The target is a metallo-endopeptidase of the ImmA/IrrE family from Nocardiaceae, possibly a single domain of the protein. The site is a helical surface flanked by loops, mixing hydrophobic and polar side chains, and the binder is a nanobody.

Target sequence: MGHNRAMERYHPWRQLRDHHPDVSVTCRYVLPGNLKGAWTRHGIYLHRDLDQAGRRSTLAHELVHKERGSLCRRTINSRMTAAELREERAVDEIAARRLIPIRDLVDALAWCRWEVTAETAGELWCDLAMLVVRVQTLTIAERRYINEEVSRRQP

Starting nanobody: QVQLVESGGGVVQTGDSLMLSCTVSGHTSSTYNSGWFRQTPRKQREFVAAIQAEAVLKIYGNSVKGRFTVSRDNAKNMVYLRMNSLKPEDTAVYFCAVKLNSNNLVIDEENYNYWGQGTQVTVSS

The predicted pose of the binder on its target:
């Protein structure tokens, strides 16, 4: 379960409420091609069968698309252009960094033996794909911080 | 030219352990991420494990989690895969792969720059 920080954490449902009050969100439908979500002119659709971590991760992703004015590109049965792939990667990185601050990442990894797993993602209340994006986009400073924390937490 | 050579494959019994090694040589940069994949004749190549350049973060495919351990020795430019509790389903050609000039984990096979020729692991019933 989450952690007891006094500092404000990113909450995509609160972001929706406070900054996008006119946007409808629904989880009632099975989306085509097993899409997790879509940002459309009619609002945000989240795939019906997502668990809570999946809904949280997917909502964060779609909100970034809305902020950037870009469509969520379907990945099933269609090929994305290089430009579309770059946009999806940028959206994923922004969402992952909002969902997973570096200190939360280190705490979850340490609890999970420094392994990137679905259990680690569960500790962070996100899906595994979002955790993978986060660890694939570490900065030099973040890698240094992780290395220091590994050394400090050695028995 | 970067070269990867896997070794340690062989024929073993169900429940046995085996250690695969991968030697990374050639015009190697000071940093690379590495991973292990496996292939059977009837299936697409499957992700097995990856380890970060600084050897801190690791990720495993679901089918091998808890049984396999990836590690590396940067001083020797060696990457290892220890395979415990082997099952007939682990029978495959195992490939080592690296991505040069990258410090972050790589999972997708299309992002790896260099590949070994593979070593056969066969697990008897």
């Amino acid at each position: 379960m989450g952690h007891n920080r006094a500092m404000e954490r990113y909450h995509p449902w609160r972001q929706l409420r406070d900054h996008h009050p006119d946007v409808s969100v629904t989880c009632r439908y099975v989306l085509p091609g097993n899409l997790k979500g879509a940002w459309t002119r009619h609002g945000i659709y989240l795939h019906r069968d997502l668990d809570q971590a999946g809904r949280r991760s997917t909502l964060a992703h779609e909100l970034v698309h809305k902020e950037r004015g870009s469509l969520c590109r379907r990945t099933i049965n269609s090929r994305m252009t290089a430009a579309e792939l770059r946009e999806e990667r940028a959206v994923d990185e922004i969402a992952a960094r909002r969902l997973i601050p570096i200190r939360d990442l280190v705490d979850a990894l340490a609890w999970c033996r420094w392994e990137v797993t679905a259990e680690t993602a569960g500790e962070l209340w996100c899906d595994l794909a979002m955790l993978v994006v986060r660890v694939q986009t570490l900065t030099i400073a973040e890698r240094r911080y992780i290395n220091e924390e590994v050394s400090r937490r050695q028995p | 030219q970067v070269q990867l050579v896997e070794s340690g494959g062989g024929v073993v019994q169900t429940g046995d352990s085996l250690m695969l090694s991968c030697t990374v040589s050639g015009h190697t940069s000071s940093t690379y991420n590495s991973g292990w994949f496996r292939q059977t004749p009837r299936k697409q190549r499957e992700f097995v494990a990856a380890i970060q350049a600084e050897a801190v973060l690791k990720i495993y495919g679901n089918s091998v989690k808890g049984r396999f351990t990836v590690s590396r020795d940067n001083a020797k430019n060696m990457v290892y895969l220890r395979m415990n509790s082997l099952k007939p389903e682990d029978t495959a050609v195992y490939f080592c792969a690296v991505k040069l000039n990258s410090n972050n984990l790589v999972i997708d096979e299309e992002n790896y720059n260099y590949w070994g020729q593979g070593t056969q692991v066969t697990v008897s019933s």

Numbering runs sequentially along each chain, not by an antibody scheme. None of these binders has been made or assayed; the structures and binding effects are all predictions.

At the start, CDR2 lies against the target's Leu109, Val116, Val135, Asn147 and Val150, while CDR3 meets Gln136, Leu138 and Arg143. Mutations are always in the nanobody, and the residues they contact are the target's. Each trial is compared with the baseline, the best design so far, which changes only where stated.

## Trial 1: positions 103 and 107

Glutamine goes in place of Asn103, which packs against the target's Arg143, and tryptophan in place of Ile107, which grazes Val132 and Gln136. Predicted binding is much weaker. No reliable pose emerges; the bulky indole may not fit, though either mutation could be responsible.

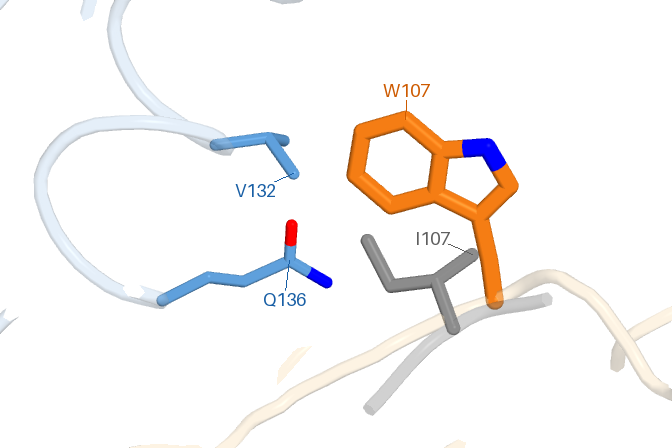
Tryptophan at 107 (orange) and the old isoleucine (gray), overlaid on the baseline pose beside target Val132 and Gln136 (blue). Throughout, dashed lines are the polar contacts of just the one model drawn; some don't hold up in repeat predictions, and the text doesn't count them.

## Trial 2: positions 58 and 103

We put leucine in place of Lys58, whose backbone hydrogen-bonds to that of the target's Val116, and isoleucine in place of Asn103, beside Arg143. The pair comes out far behind in the prediction. The model cannot place the binder confidently, perhaps because these positions suit polar side chains better than greasy ones.

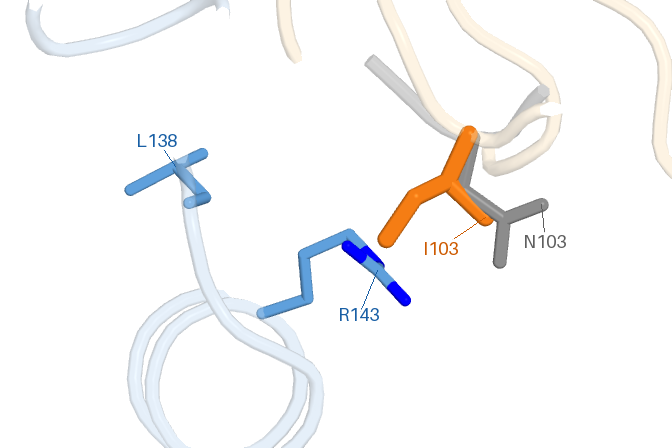
Isoleucine at 103, overlaid on the baseline pose near target Leu138 and Arg143.

## Trial 3: positions 52 and 105

Here leucine stands in place of Gln52, which brushes the target's Arg143, and phenylalanine in place of Leu105, lightly touching Val116, Val135 and Gln136. The modelled interaction gets much weaker, with no dependable pose. Light contact need not mean spare room, and the ring may crowd this surface.

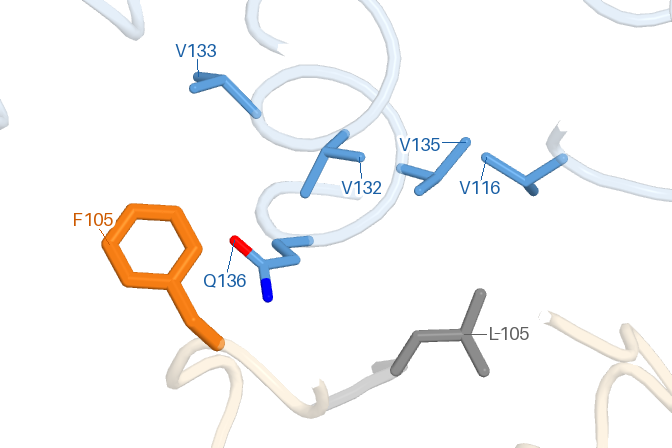
Phenylalanine at 105, overlaid on the baseline pose near target Val116, Val135 and Gln136.

## Trial 4: positions 57 and 59

This trial has methionine in place of Leu57, which rests on the target's Leu109 and Val135, and valine in place of Ile59, which rests on Val116. Together they are predicted to impair binding. Both keep their partners, so the contacts leave the loss unexplained.

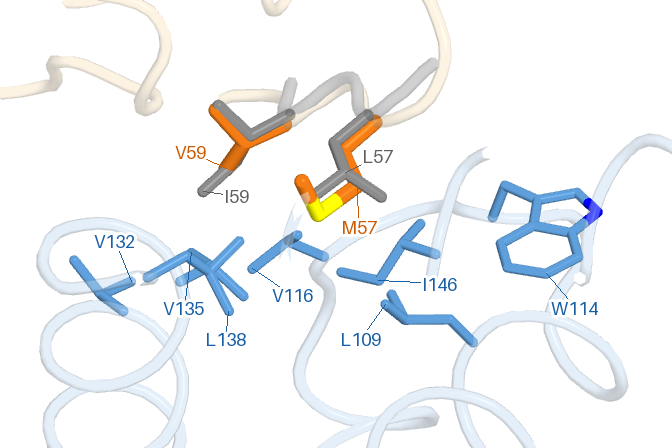
Methionine at 57 and valine at 59, with target Leu109, Val116 and Val135.

## Trial 5: positions 56 and 105

Glycine comes in place of Val56, which packs against the target's Val150, and glutamine in place of Leu105, near Val116, Val135 and Gln136. The design falls far behind in the prediction, and its placement is uncertain. Both mutations remove hydrophobic surface, a plausible cost opposite valines.

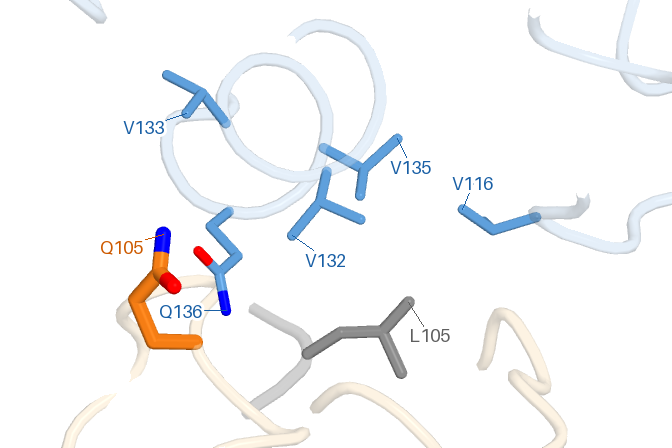
Glutamine at 105, overlaid on the baseline pose near target Val116, Val135 and Gln136.

## Trial 6: positions 59 and 104

We try asparagine in place of Ile59, on the target's Val116, and proline in place of Asn104. That native asparagine packs against Gln136 and Leu138 and hydrogen-bonds to their backbone and to Arg143. Predicted binding is far weaker, without a credible pose. Proline cannot donate hydrogen bonds, and a polar residue at 59 probably suits Val116 poorly.

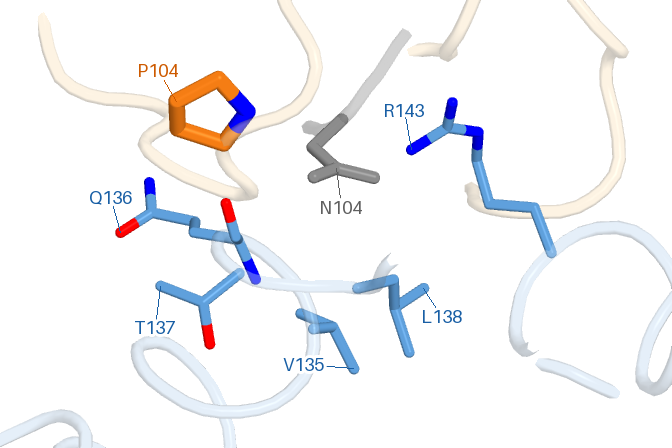
Proline at 104, overlaid on the baseline pose near target Gln136, Leu138 and Arg143.

## Trial 7: positions 56 and 58

Lysine in place of Val56, the partner of the target's Val150, accompanies leucine in place of Lys58, backbone-bonded to Val116. This is predicted to impair binding severely. No convincing pose remains. Charge against Val150 may be costly, but leucine at 58 also featured in trial 2.

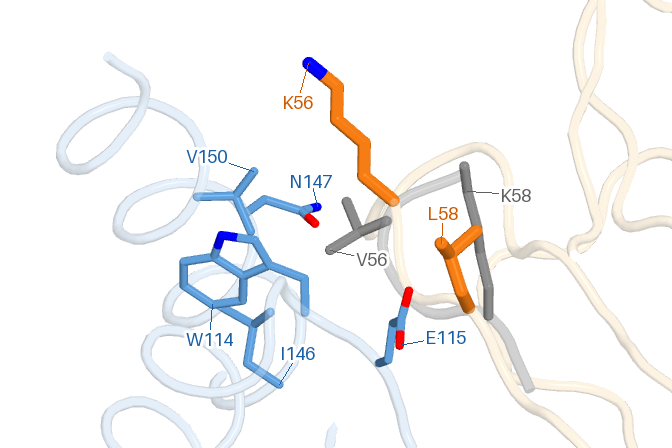
Lysine at 56 and leucine at 58, with target Trp114, Glu115 and Val150.

## Trial 8: positions 59 and 106

Now leucine is in place of Ile59, on the target's Val116, and histidine in place of Val106, which skims Gln136. The modelled interaction weakens sharply. Histidine still only skims Gln136, and the leucine reaches Val132 as well as Val116, but the binder's Leu57 loses Val135. The altered branching may disturb neighboring packing.

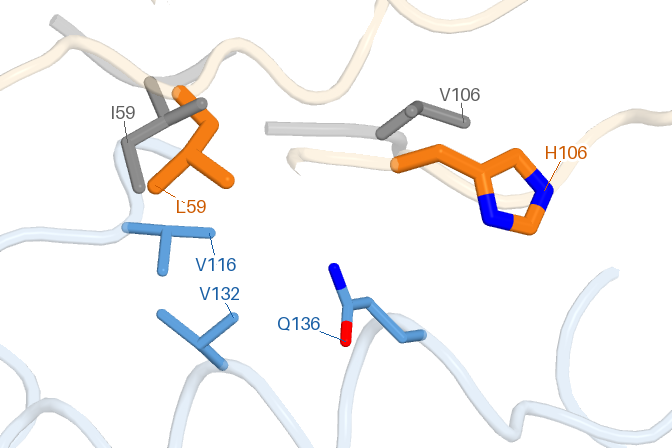
Leucine at 59 and histidine at 106, with target Val116, Val132 and Gln136.

## Trial 9: positions 52 and 58

Aspartate goes in place of Gln52, at the fringe of the target's Arg143, and threonine in place of Lys58, backbone-bonded to Val116. The pair comes out ahead in the prediction and becomes the baseline.

Thr58 keeps the backbone bond, Asp52 has no persistent contact, and the binder's Leu57 gains packing against Trp114. Threonine may favor an extended backbone, and aspartate may complement Arg143 at a distance; their contributions cannot be separated.

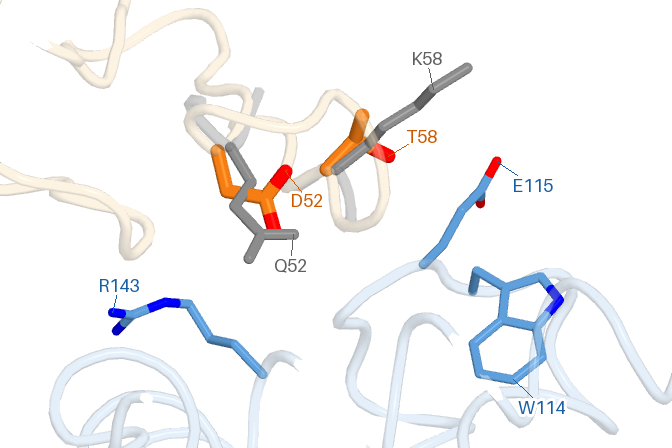
Aspartate at 52 and threonine at 58, with target Trp114, Glu115 and Arg143.

## Trial 10: positions 57 and 104

We put phenylalanine in place of Leu57, now against the target's Leu109, Trp114 and Val135, and aspartate in place of Asn104, bonded to Gln136, Leu138 and Arg143. Predicted binding is much weaker, with no trustworthy pose. The ring may be too large, and aspartate lacks the amide that can donate to backbone carbonyls.

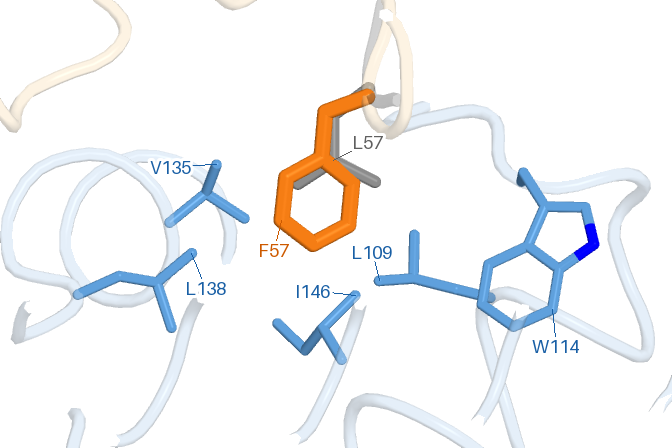
Phenylalanine at 57, with target Leu109, Trp114 and Val135.

## Trial 11: positions 54 and 107

Glycine stands in place of Glu54, which hydrogen-bonds to the target's Asn147, and leucine in place of Ile107, now packed against Val132. Predicted binding is essentially unchanged, and the baseline stays. The Asn147 bond disappears, leucine retains Val132, and the binder's Leu105 gains a backbone hydrogen bond to Gln136. The lost bond seems dispensable, or is compensated.

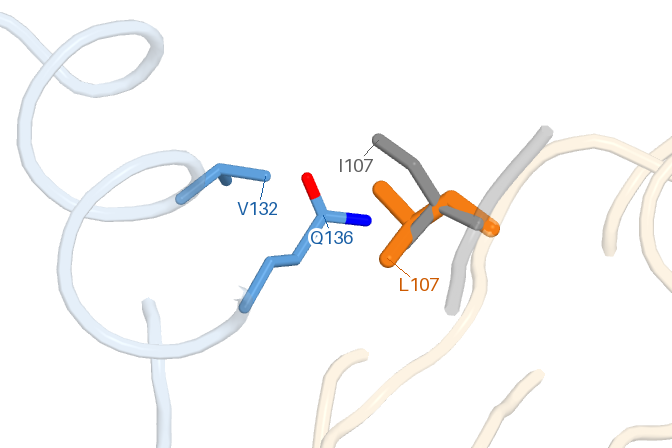
Leucine at 107, with target Val132 and Gln136.

## Trial 12: positions 104 and 106

This time leucine is in place of Asn104, bonded to the target's Gln136, Leu138 and Arg143, and serine in place of Val106, just touching Gln136. The modelled interaction gets far weaker, and no pose is well supported. Leucine approximates asparagine's shape without its polar groups, suggesting that shape alone is insufficient.

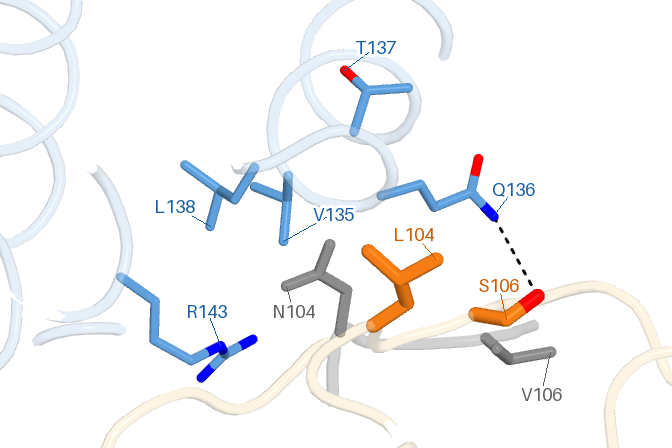
Leucine at 104 and serine at 106, with target Gln136, Leu138 and Arg143.

## Trial 13: positions 59 and 110

Glutamine comes in place of Ile59, on the target's Val116, and serine in place of Glu110, which has no lasting target contact. They are predicted to impair binding greatly. Serine stays uninvolved and glutamine still meets Val116, probably a poor hydrophobic setting for an amide.

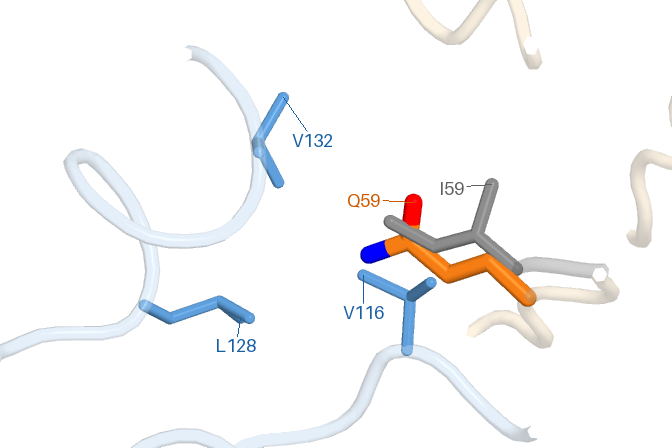
Glutamine at 59, with target Val116, Leu128 and Val132.

## Trial 14: positions 57 and 105

We try tyrosine in place of Leu57, against the target's Leu109, Trp114 and Val135, and glutamine in place of Leu105, near Val116, Val135 and Gln136. The design lands far behind in the prediction, lacking a reliable pose. Ring bulk at 57 or polarity at 105 could each be responsible.

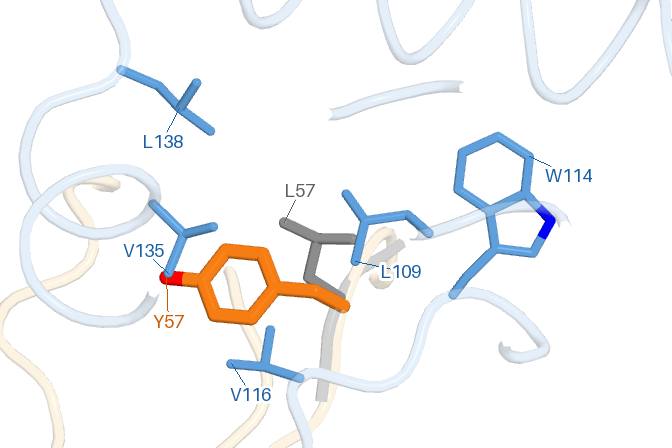
Tyrosine at 57, overlaid on the baseline pose near target Leu109, Trp114 and Val135.

## Trial 15: positions 57 and 104

Histidine in place of Leu57, on the target's Leu109, Trp114 and Val135, accompanies alanine in place of Asn104, bonded to Gln136, Leu138 and Arg143. Predicted binding is far weaker. The binder adopts a different pose, with alanine against the target's Cys27 and histidine lacking a stable partner, presumably because two anchors are gone.

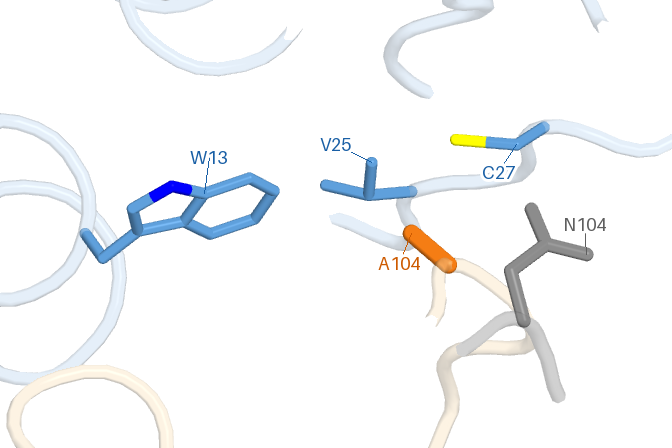
Alanine at 104, with the old binder overlaid on the variant's pose, near target Trp13, Val25 and Cys27.

## Trial 16: positions 58 and 103

Lysine returns in place of Thr58, backbone-bonded to the target's Val116, with glycine in place of Asn103, packed against Arg143. The prediction comes out about level, so the baseline is kept. The backbone bond survives and glycine only grazes Arg143, while the binder's Val56 gains packing on Val150 and Ile107 a backbone hydrogen bond to Gln136. Neither replaced side chain appears essential.

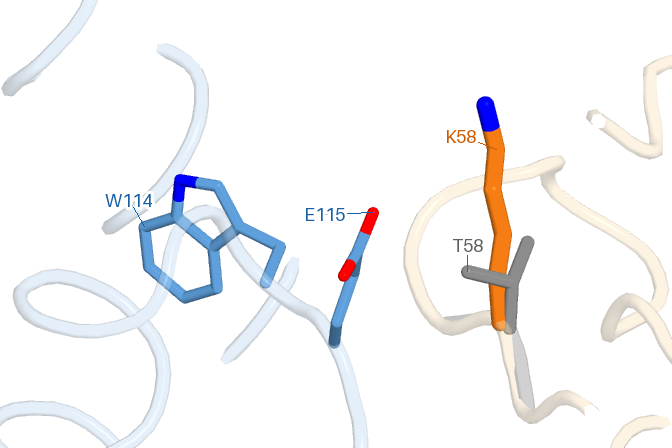
Lysine at 58, with target Trp114 and Glu115.

## Trial 17: positions 57 and 105

Isoleucine goes in place of Leu57, against the target's Leu109, Trp114 and Val135, and proline in place of Leu105, lightly touching Val116, Val135 and Gln136. The modelled interaction gets stronger, and both mutations are carried forward.

Ile57 keeps only Leu109, while Pro105 takes up Val135. The binder's Val56 now packs against Trp114, Val106 against Gln136, and Asp52 against Arg143, which Asn103 leaves. Proline may stiffen CDR3 while offering a compact hydrophobic face, though neither mutation is tested alone.

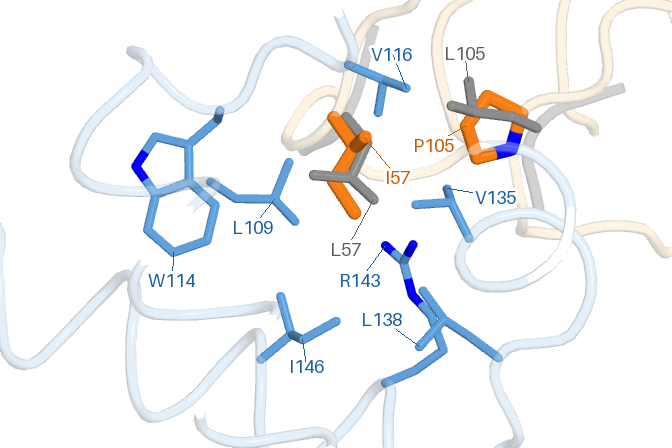
Isoleucine at 57 and proline at 105, with target Leu109, Trp114, Val135 and Arg143.

## What the target wants

The best design carries Asp52, Ile57, Thr58 and Pro105. Its predicted binding is much stronger than the starting nanobody's, and its interface is modelled with confidence.

Final sequence: QVQLVESGGGVVQTGDSLMLSCTVSGHTSSTYNSGWFRQTPRKQREFVAAIDAEAVITIYGNSVKGRFTVSRDNAKNMVYLRMNSLKPEDTAVYFCAVKLNSNNPVIDEENYNYWGQGTQVTVSS

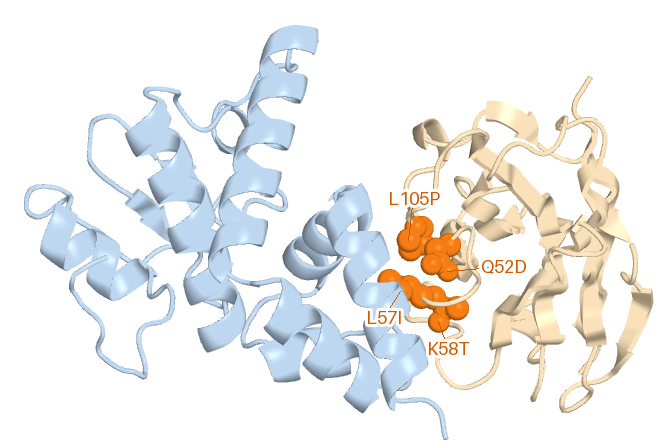
The final complex, with the target pale blue, the binder pale orange and the mutated side chains as orange spheres.

The predictions favor compact hydrophobic side chains at the core: the binder's Val56 on Trp114, Ile57 on Leu109, Ile59 on Val116, Pro105 on Val135 and Ile107 on Val132, where leucine also seems tolerated.

They also favor hydrogen bonds to the target's backbone. Position 58, as threonine or lysine, pairs with Val116, and Thr58 finally reaches Trp114 too. Asn104 bonds to Gln136 and Leu138, and every design replacing it falls far behind. Around the edge, Asp52 and Glu54 form salt bridges with Arg143, although Glu54 appeared replaceable earlier, and framework residues Tyr60 and Lys65 rest on Glu115 and Thr117.

The predictions argue against aromatic rings at 57, 105 and 107, glutamine at 105, leucine at 58, larger side chains at 103, and the replacements tried for Val56, Ile59 and Val106. Because mutations always came in pairs, these are patterns rather than isolated effects.